Side-chain swaps in an antibody against a Cry22Aa Ig-like domain protein

Target sequence: MNKLLQSLSALGVSATLVTPNLNADATTNTTPQIKGANDIVIKKGQDYNLLNGISAFDKEDGDLTDKIKVDGQIDTSKSGKYQIKYHVTDSDGAIKISTRYIEVK

Starting antibody Fv: VH: EVQLVQSGAEVKKPGESLKISCKGSGYSFTSKWIAWVRQMPGKGLEWMGMIWPDDSDTRYSPSFQGQVTISADKSITTAYLQWSSLKASDTAMYYCARDEDDPADGLGYWGQGTLVTVSS VL: DIVMTQTPLSSPVTLGQPASISCRSSQSLLSDDGDNLLSWLQQRPGQPPRLLIYKASNRASGVPDRFSGSGAGTDFTLKISRVEAEDVGVYYCMQNVGKPGTFGGGTKVEIK

The predicted pose of the binder on its target:
């Protein structure tokens, strides 16, 4: 398999031997990532799944979305701001934590 | 207040099974990792493994993989550490501990410990 | 596994004098958020461990300000500015980059 040709074609660079970019160190690349945990506002009484729009990915493990742990809860019948923490741990044990606030109005 | 209350001391013989417990209270038991930590007599701390009680996601340190079983019963907010066949070298103090609210901060809440003595 | 090495193994200290404990990790403990995921625990004689310092330099709730943590990457230090009788015990560093984590071997602080 030709990883260099795939890398060069993704960057639009002809046949020069160039690494497309240098990642930081291996520690940075092995930490999982969580996406979608931004602050939001929902209406009182709105049905809301805390995992809606939340995904996790790790370079080595791939998709970790089904491994996300949720700390916190909301009561959509009561106005207020609710803190929710999402975290995921990859197979190497590296942990990522994302905190969001959900406001019920 | 967060409390972790462990089962009492045990005196066992080699080859016997054992299950010790850690009851959590004062927090949402299903939303925190519970760890088990061993301390052999006169020695340091060793992280054995941990469990997420809601789905029983269980992680072991390499030297403990296959040596013990960590489990939880969320209906009674209790975590367990279990041996199928004890050895004299299992003589130690065993602590359960819970991560801080931010797991990156580490083990902030500790049980009182369960002394396990295994001798013939 | 991330190996944590503490020095010294024993630190006899005159009451009221400072103590300094070193912890070195086999890998960087710097997270992608810029935090150093290193904790310090205190274990007094006959008691369970107690969290003193998290993220290298933050004191846990109820910890006196004579305890301070510093360092980054692979090298960390716990300092006790004036050792009191109640500070006798064993101190452990603990990494939280990987979970389950790993502990240092411990440093015994005692009054001489």

The target is a bacterial protein containing a pesticidal crystal protein Cry22Aa Ig-like domain. The site lies mostly on beta strands, where charged Lys69, Asp71 and Lys96 accompany a packing surface of His87, Thr89, Ile95 and Ile97. Antibody residues carry H: for the heavy chain or L: for the light chain, target residues have no prefix, and numbering is sequential along each chain.

All structures and binding effects here are computed, not measured. Each candidate is made from the parent sequence, the best design so far, and its swaps carry forward only where stated.

Problem: What happens when L:Asp32Ser is paired with L:Val97Ile? The CDR-L1 aspartate hydrogen-bonds to Gln33 and forms a salt bridge with Lys96, while the CDR-L3 valine grazes Gly93, Ala94 and Ile95.

Solution: The pair is predicted to diminish binding, and the candidate cannot be placed reliably. Losing the negative charge may matter, but either swap could be responsible.

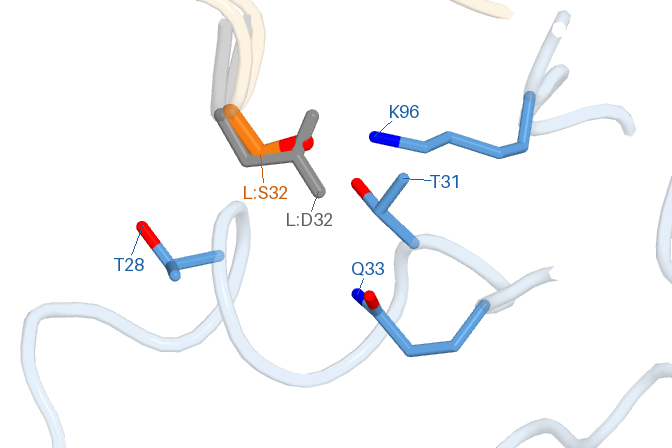
L:Asp32Ser overlaid on the parent pose near Gln33 and Lys96, with the old side chain gray, the new one orange and target residues blue. Only one of the repeated predictions is pictured each time, with dashes for its possible hydrogen bonds; only those that persist from model to model count as bonds in the text.

Problem: How does H:Lys32Asn fare, given that this CDR-H1 lysine forms a salt bridge with Asp71?

Solution: Predicted binding is about the same. Asparagine makes no lasting target contact, so the bridge probably adds little, as is common for ion pairs exposed to water.

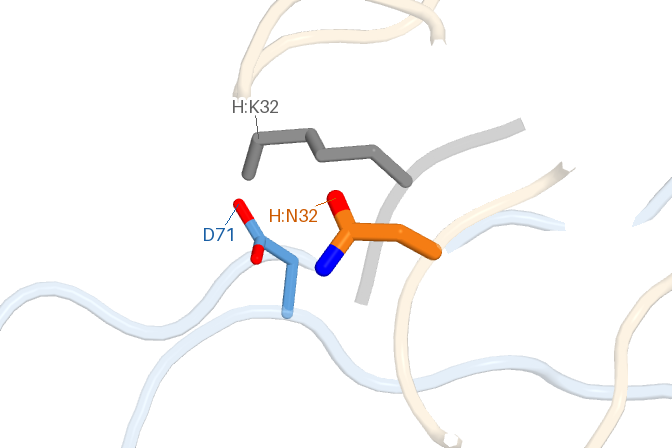
H:Lys32Asn beside Asp71.

Problem: What do H:Trp52Tyr and H:Ala104Gln do together? The CDR-H2 tryptophan rests against Lys69 and His87, and the CDR-H3 alanine just reaches Ile97.

Solution: They are predicted to boost binding, and both enter the parent sequence. Tyrosine keeps the same partners, and glutamine packs against Ile97. Elsewhere, H:Ser31 gains a hydrogen bond to Asp71 and H:Pro103 loses its packing with His87. Glutamine's longer reach may help, though neither swap can be credited alone.

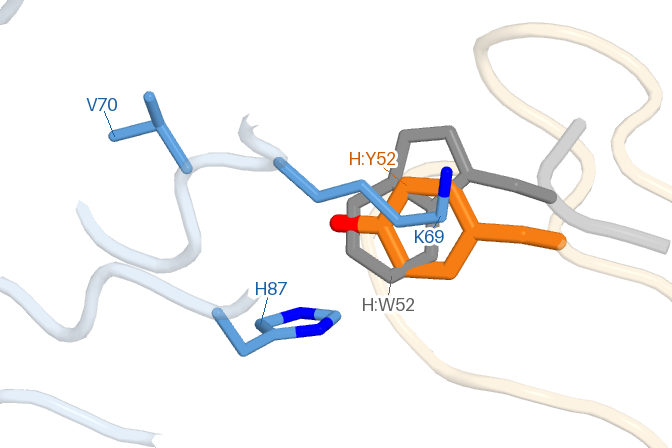
H:Trp52Tyr with Lys69, Val70 and His87.

Problem: What follows from L:Asp32Arg, where the aspartate now only brushes Thr31 and Lys96?

Solution: This swap is predicted to diminish binding sharply, and no dependable complex emerges. A positive charge near Lys96 plausibly turns attraction into repulsion.

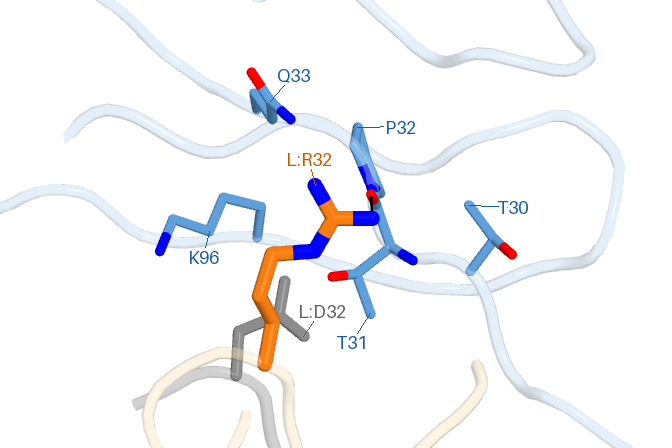
L:Asp32Arg near Thr31, Gln33 and Lys96.

Problem: What about H:Gln104Ser with L:Lys99Glu? The glutamine lies against Ile97. The CDR-L3 lysine lies against Thr89 and Ile95 and shares a backbone-to-backbone hydrogen bond with Gly93.

Solution: Binding is predicted to diminish greatly, with the pose left uncertain. Both replacements are shorter and may give up packing, and one also reverses a charge.

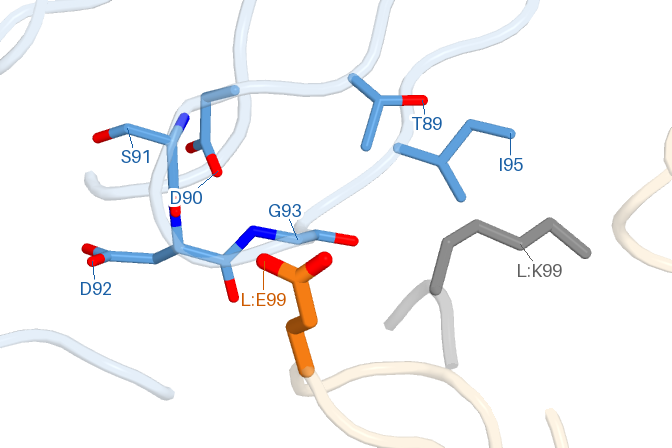
L:Lys99Glu overlaid on the parent pose near Thr89, Asp92, Gly93 and Ile95.

Problem: How does a candidate with H:Asp101Arg and L:Lys99Ser compare? The CDR-H3 aspartate skims Asp71 and Lys85, while the lysine contacts Thr89, Gly93 and Ile95.

Solution: The combination is predicted to diminish binding steeply, and its placement is unresolved. Arginine may be unwelcome near Lys85, or serine may lack the carbon chain needed to cover Ile95.

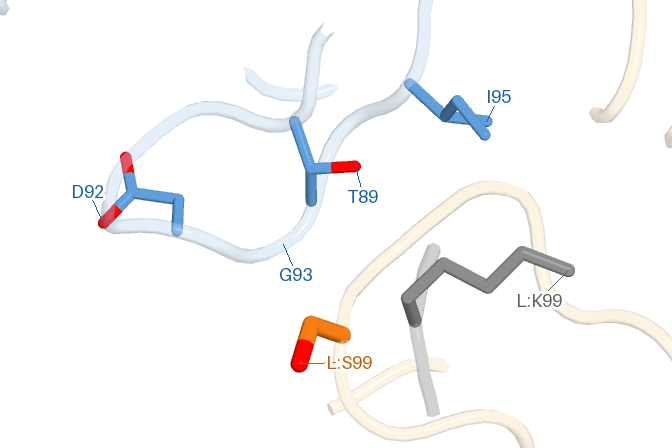
L:Lys99Ser overlaid on the parent pose near Thr89, Gly93 and Ile95.

Problem: What if H:Tyr52Phe accompanies L:Asp32Arg? The tyrosine packs against Lys69 and His87, and the aspartate lightly contacts Thr31 and Lys96.

Solution: These swaps are predicted to diminish binding. Phenylalanine keeps both partners, arginine only grazes Thr31 and Gln33, and H:Pro103 regains His87. Arginine is the likely cause, given its effect alone, although the contacts do not clearly explain why this loss is milder.

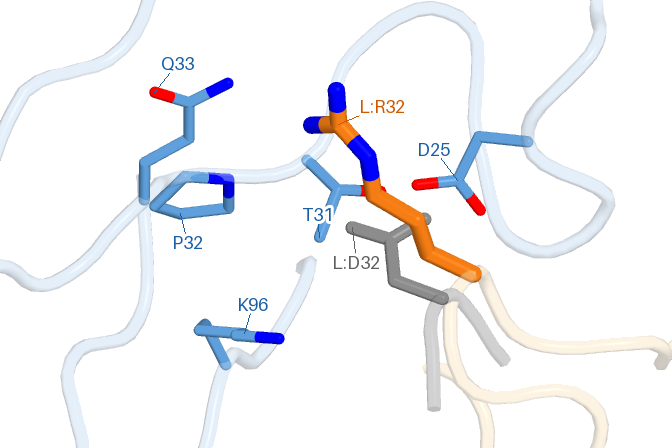
L:Asp32Arg with Asp25, Thr31, Gln33 and Lys96.

Problem: What does L:Asp32Gly do by removing the side chain that brushes Thr31 and Lys96?

Solution: Glycine is predicted to diminish binding severely, leaving no trustworthy pose. Repulsion cannot explain this result, so the aspartate itself seems valuable, through its charge or its influence on loop shape.

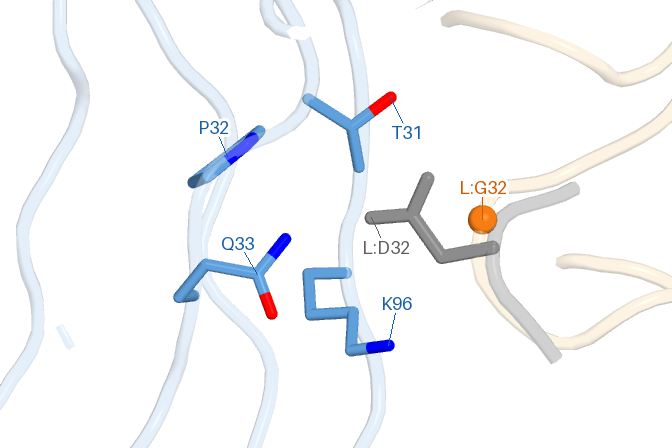
L:Asp32Gly overlaid on the parent pose near Thr31, Gln33 and Lys96.

Problem: Where do H:Ser31Arg and H:Arg59Gly lead? The CDR-H1 serine packs against Asp71 and hydrogen-bonds to it. The CDR-H2 arginine rests on Thr89 and hydrogen-bonds to the backbone of Thr89 and Asp90.

Solution: Together they are predicted to diminish binding greatly, and the geometry is uncertain. Glycine cannot replace arginine's side-chain hydrogen bonds, a plausible cause that this pair does not isolate.

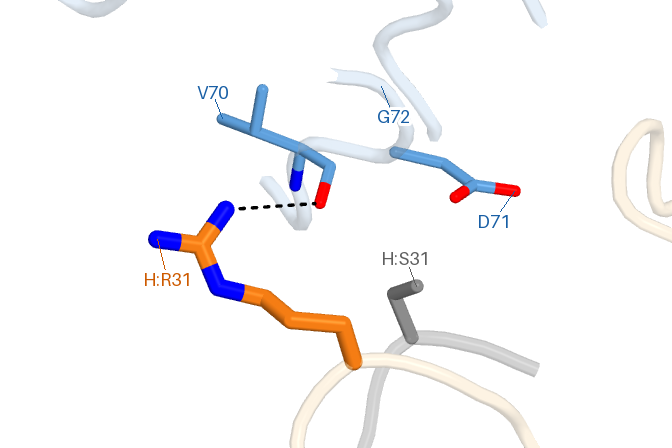
H:Ser31Arg near Val70, Asp71 and Gly72.

Problem: What is the effect of H:Asp101Ser, at a residue in only marginal contact with Asp71 and Lys85?

Solution: Serine is predicted to boost binding and joins the parent sequence. It merely skims Asp71, but H:Asp102 gains a salt bridge with Lys85 and packing against Ile97, while H:Pro103 settles onto His87. A small neutral residue may ease repulsion from Asp71 and let its neighbours seat better.

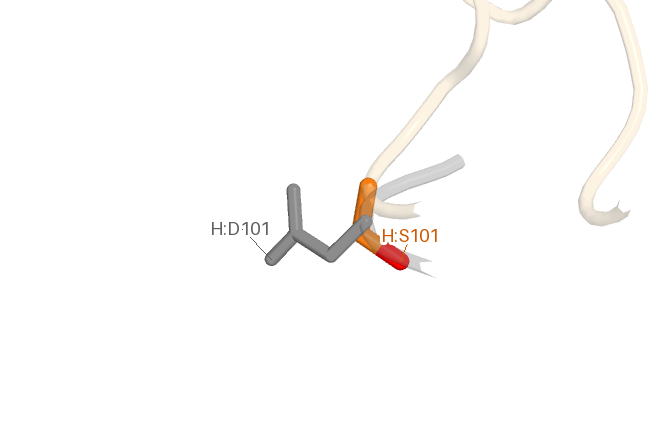
H:Asp101Ser, with no target residue close enough to be drawn.

Problem: How do H:Pro103Val and L:Asp32Trp fare together? The proline packs against His87, Ile95 and Ile97, and the aspartate now forms a salt bridge with Lys96.

Solution: Binding is predicted to diminish sharply, and no reliable arrangement is found. Tryptophan cannot supply the charge, and valine may reshape CDR-H3, so both could contribute.

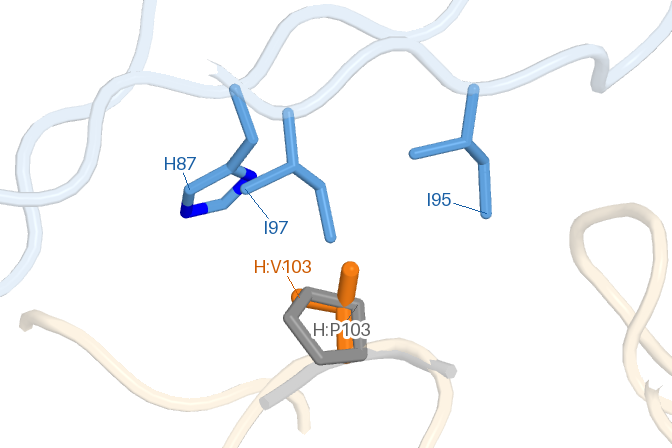
H:Pro103Val with His87, Ile95 and Ile97.

Problem: What changes with H:Gln104Glu, where glutamine lies across Ile95 and Ile97?

Solution: Predicted binding holds roughly level, and glutamine stays. Glutamate still packs against Ile97, suggesting that reach matters more than charge here.

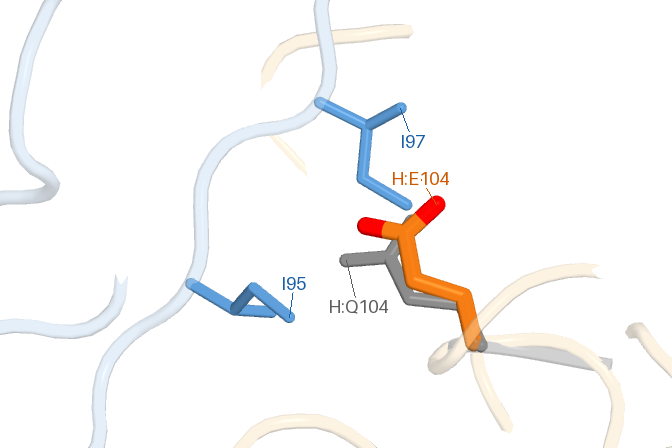
H:Gln104Glu beside Ile95 and Ile97.

Problem: What does H:Pro103Val do alone, replacing the ring that meets His87, Ile95 and Ile97?

Solution: It is predicted to diminish binding. Valine only just reaches Ile97, and H:Gln104 loses its packing with Ile95. Proline probably both fits this patch and holds the loop in shape by restricting its backbone.

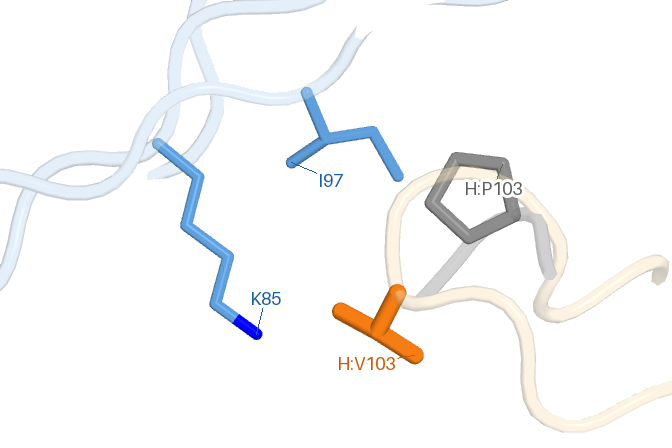
H:Pro103Val near Lys85 and Ile97, with the parent overlaid on the candidate's pose.

Problem: What comes of L:Gly98Lys, at a CDR-L3 glycine in slight contact with Gly93?

Solution: The swap is predicted to boost binding and is carried into the parent sequence. Lysine packs against Gly93, although L:Lys99 loses its packing with Thr89. The added contact may explain the gain, perhaps aided by attraction to nearby Asp92, though no salt bridge appears.

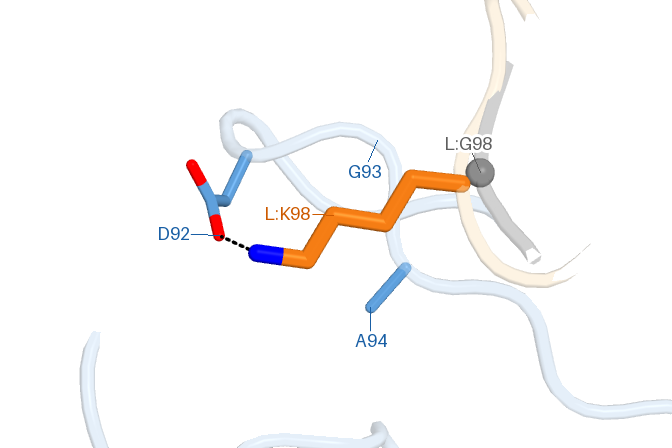
L:Gly98Lys with Asp92, Gly93 and Ala94.

Problem: What happens with H:Arg59Leu plus L:Asp32Tyr? The arginine rests on Thr89 and bonds to the backbone of Thr89 and Asp90, while the aspartate engages Gln33 and Lys96.

Solution: This pair is predicted to diminish binding greatly. Leucine scarcely reaches Thr89, and tyrosine only brushes Thr31. Elsewhere, H:Trp33 gains a hydrogen bond to His87, H:Tyr52 gains one to the Val70 backbone, and H:Asp55 packs against Lys69. These additions apparently cannot offset the lost polar contacts.

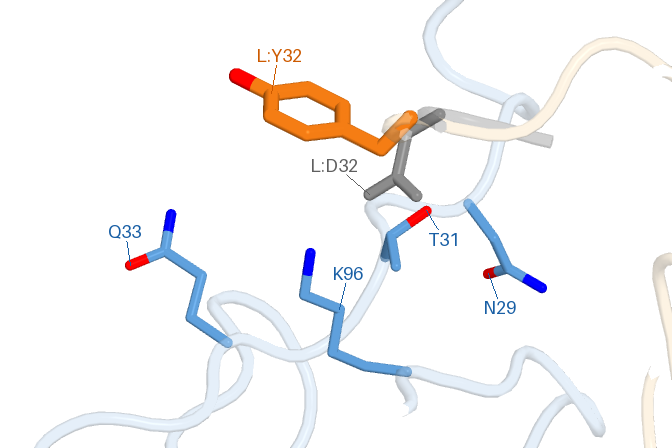
L:Asp32Tyr near Asn29, Thr31, Gln33 and Lys96.

Problem: How does H:Ser31Arg behave by itself, replacing the serine that touches and hydrogen-bonds to Asp71?

Solution: Binding is predicted to be essentially unchanged, so serine remains. Arginine still packs against Asp71 and hydrogen-bonds to the Val70 backbone instead. This tolerance points to H:Arg59Gly as the likelier cause of the earlier paired loss, although the parent sequence has since changed.

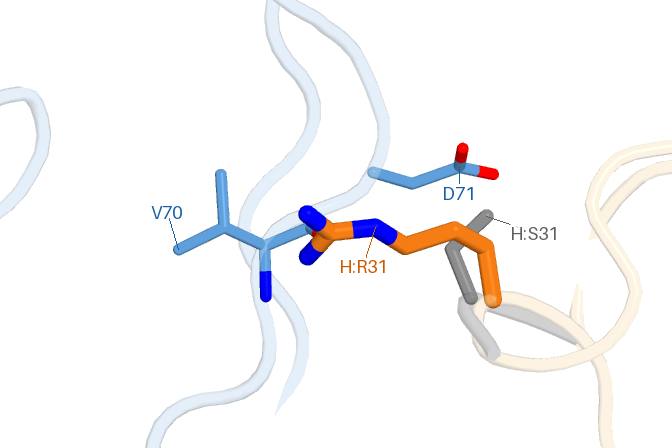
H:Ser31Arg beside Val70 and Asp71.

Problem: What results from H:Ser31Asn with H:Asp55Glu? The serine bonds to Asp71, and the CDR-H2 aspartate forms a salt bridge with Lys69.

Solution: The two are predicted to diminish binding steeply. Yet asparagine packs against Asp71 and bonds to the Val70 backbone, while glutamate keeps the Lys69 bridge and adds packing there. The contacts do not explain the loss.

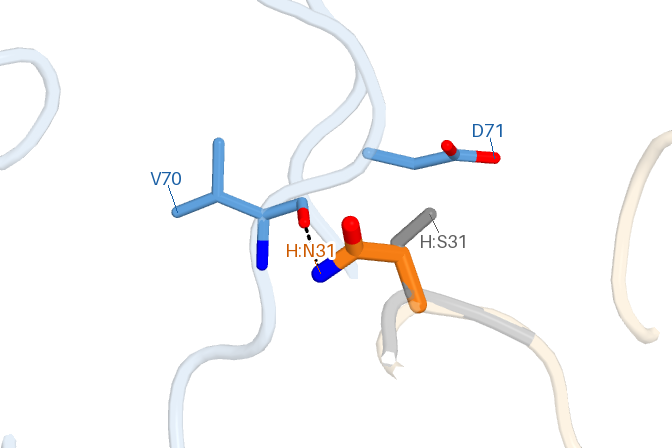
H:Ser31Asn beside Val70 and Asp71.

Problem: How do H:Ser31Lys and H:Asp55Trp fare in place of those same partners of Asp71 and Lys69?

Solution: They are predicted to diminish binding severely. Lysine only grazes Val70 and Asp71, tryptophan spreads across Asp66, Lys67, Ile68 and Lys69, and L:Asp32 loses its bond to Gln33. Broader packing seems a poor trade for a salt bridge and hydrogen bonds, though each swap's share is unknown.

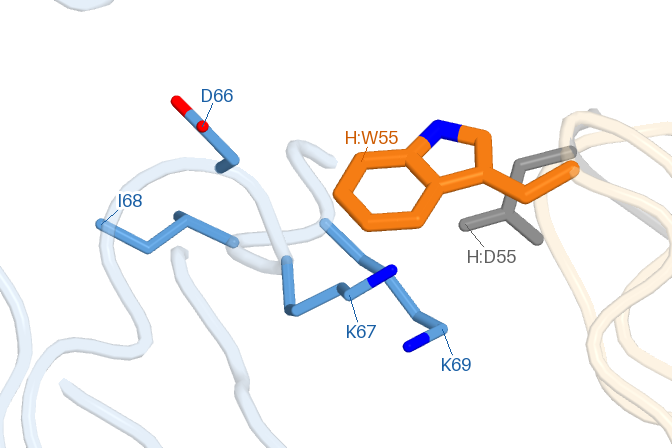
H:Asp55Trp with Asp66, Lys67, Ile68 and Lys69.

The best design overall carries H:Trp52Tyr, H:Asp101Ser, H:Ala104Gln and L:Gly98Lys. Together these are predicted to boost binding greatly over the start, with a confidently modelled interface.

Final sequence: VH: EVQLVQSGAEVKKPGESLKISCKGSGYSFTSKWIAWVRQMPGKGLEWMGMIYPDDSDTRYSPSFQGQVTISADKSITTAYLQWSSLKASDTAMYYCARDESDPQDGLGYWGQGTLVTVSS VL: DIVMTQTPLSSPVTLGQPASISCRSSQSLLSDDGDNLLSWLQQRPGQPPRLLIYKASNRASGVPDRFSGSGAGTDFTLKISRVEAEDVGVYYCMQNVKKPGTFGGGTKVEIK

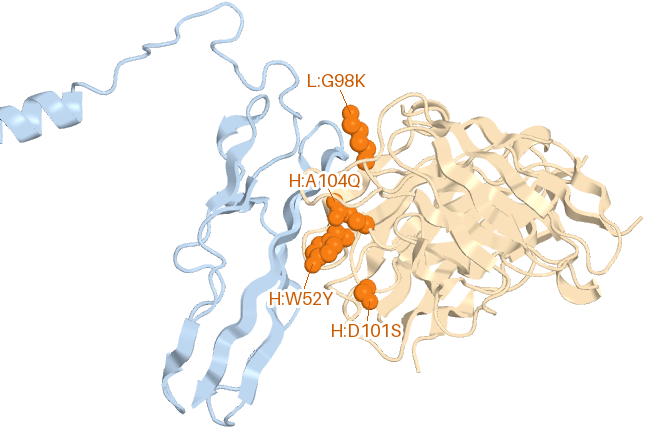
The final complex, with the target pale blue, the antibody pale orange and side chains that differ from the start as orange spheres.

The predictions favor a binder that meets this target's lysines with acidic side chains: H:Asp55 and H:Asp57 at Lys69, H:Asp102 at Lys85, and L:Asp32 and L:Asp33 at Lys96. The evidence is strongest for L:Asp32, the only one of these swapped alone. They also favor rigid H:Pro103 over His87, Ile95 and Ile97, a glutamine-length side chain at H:104, a small neutral one at H:101, and lysine at L:98.

An aromatic ring at H:52, backbone hydrogen bonds from H:Arg59 and packing by L:Lys99 also support the modelled interface, though these positions were varied only in pairs. CDR-H1 is more forgiving, accepting arginine at H:31 or asparagine at H:32. The predictions argue against replacing L:Asp32 or H:Pro103 and, less directly, against shortening H:Arg59 or L:Lys99 or enlarging H:Asp55.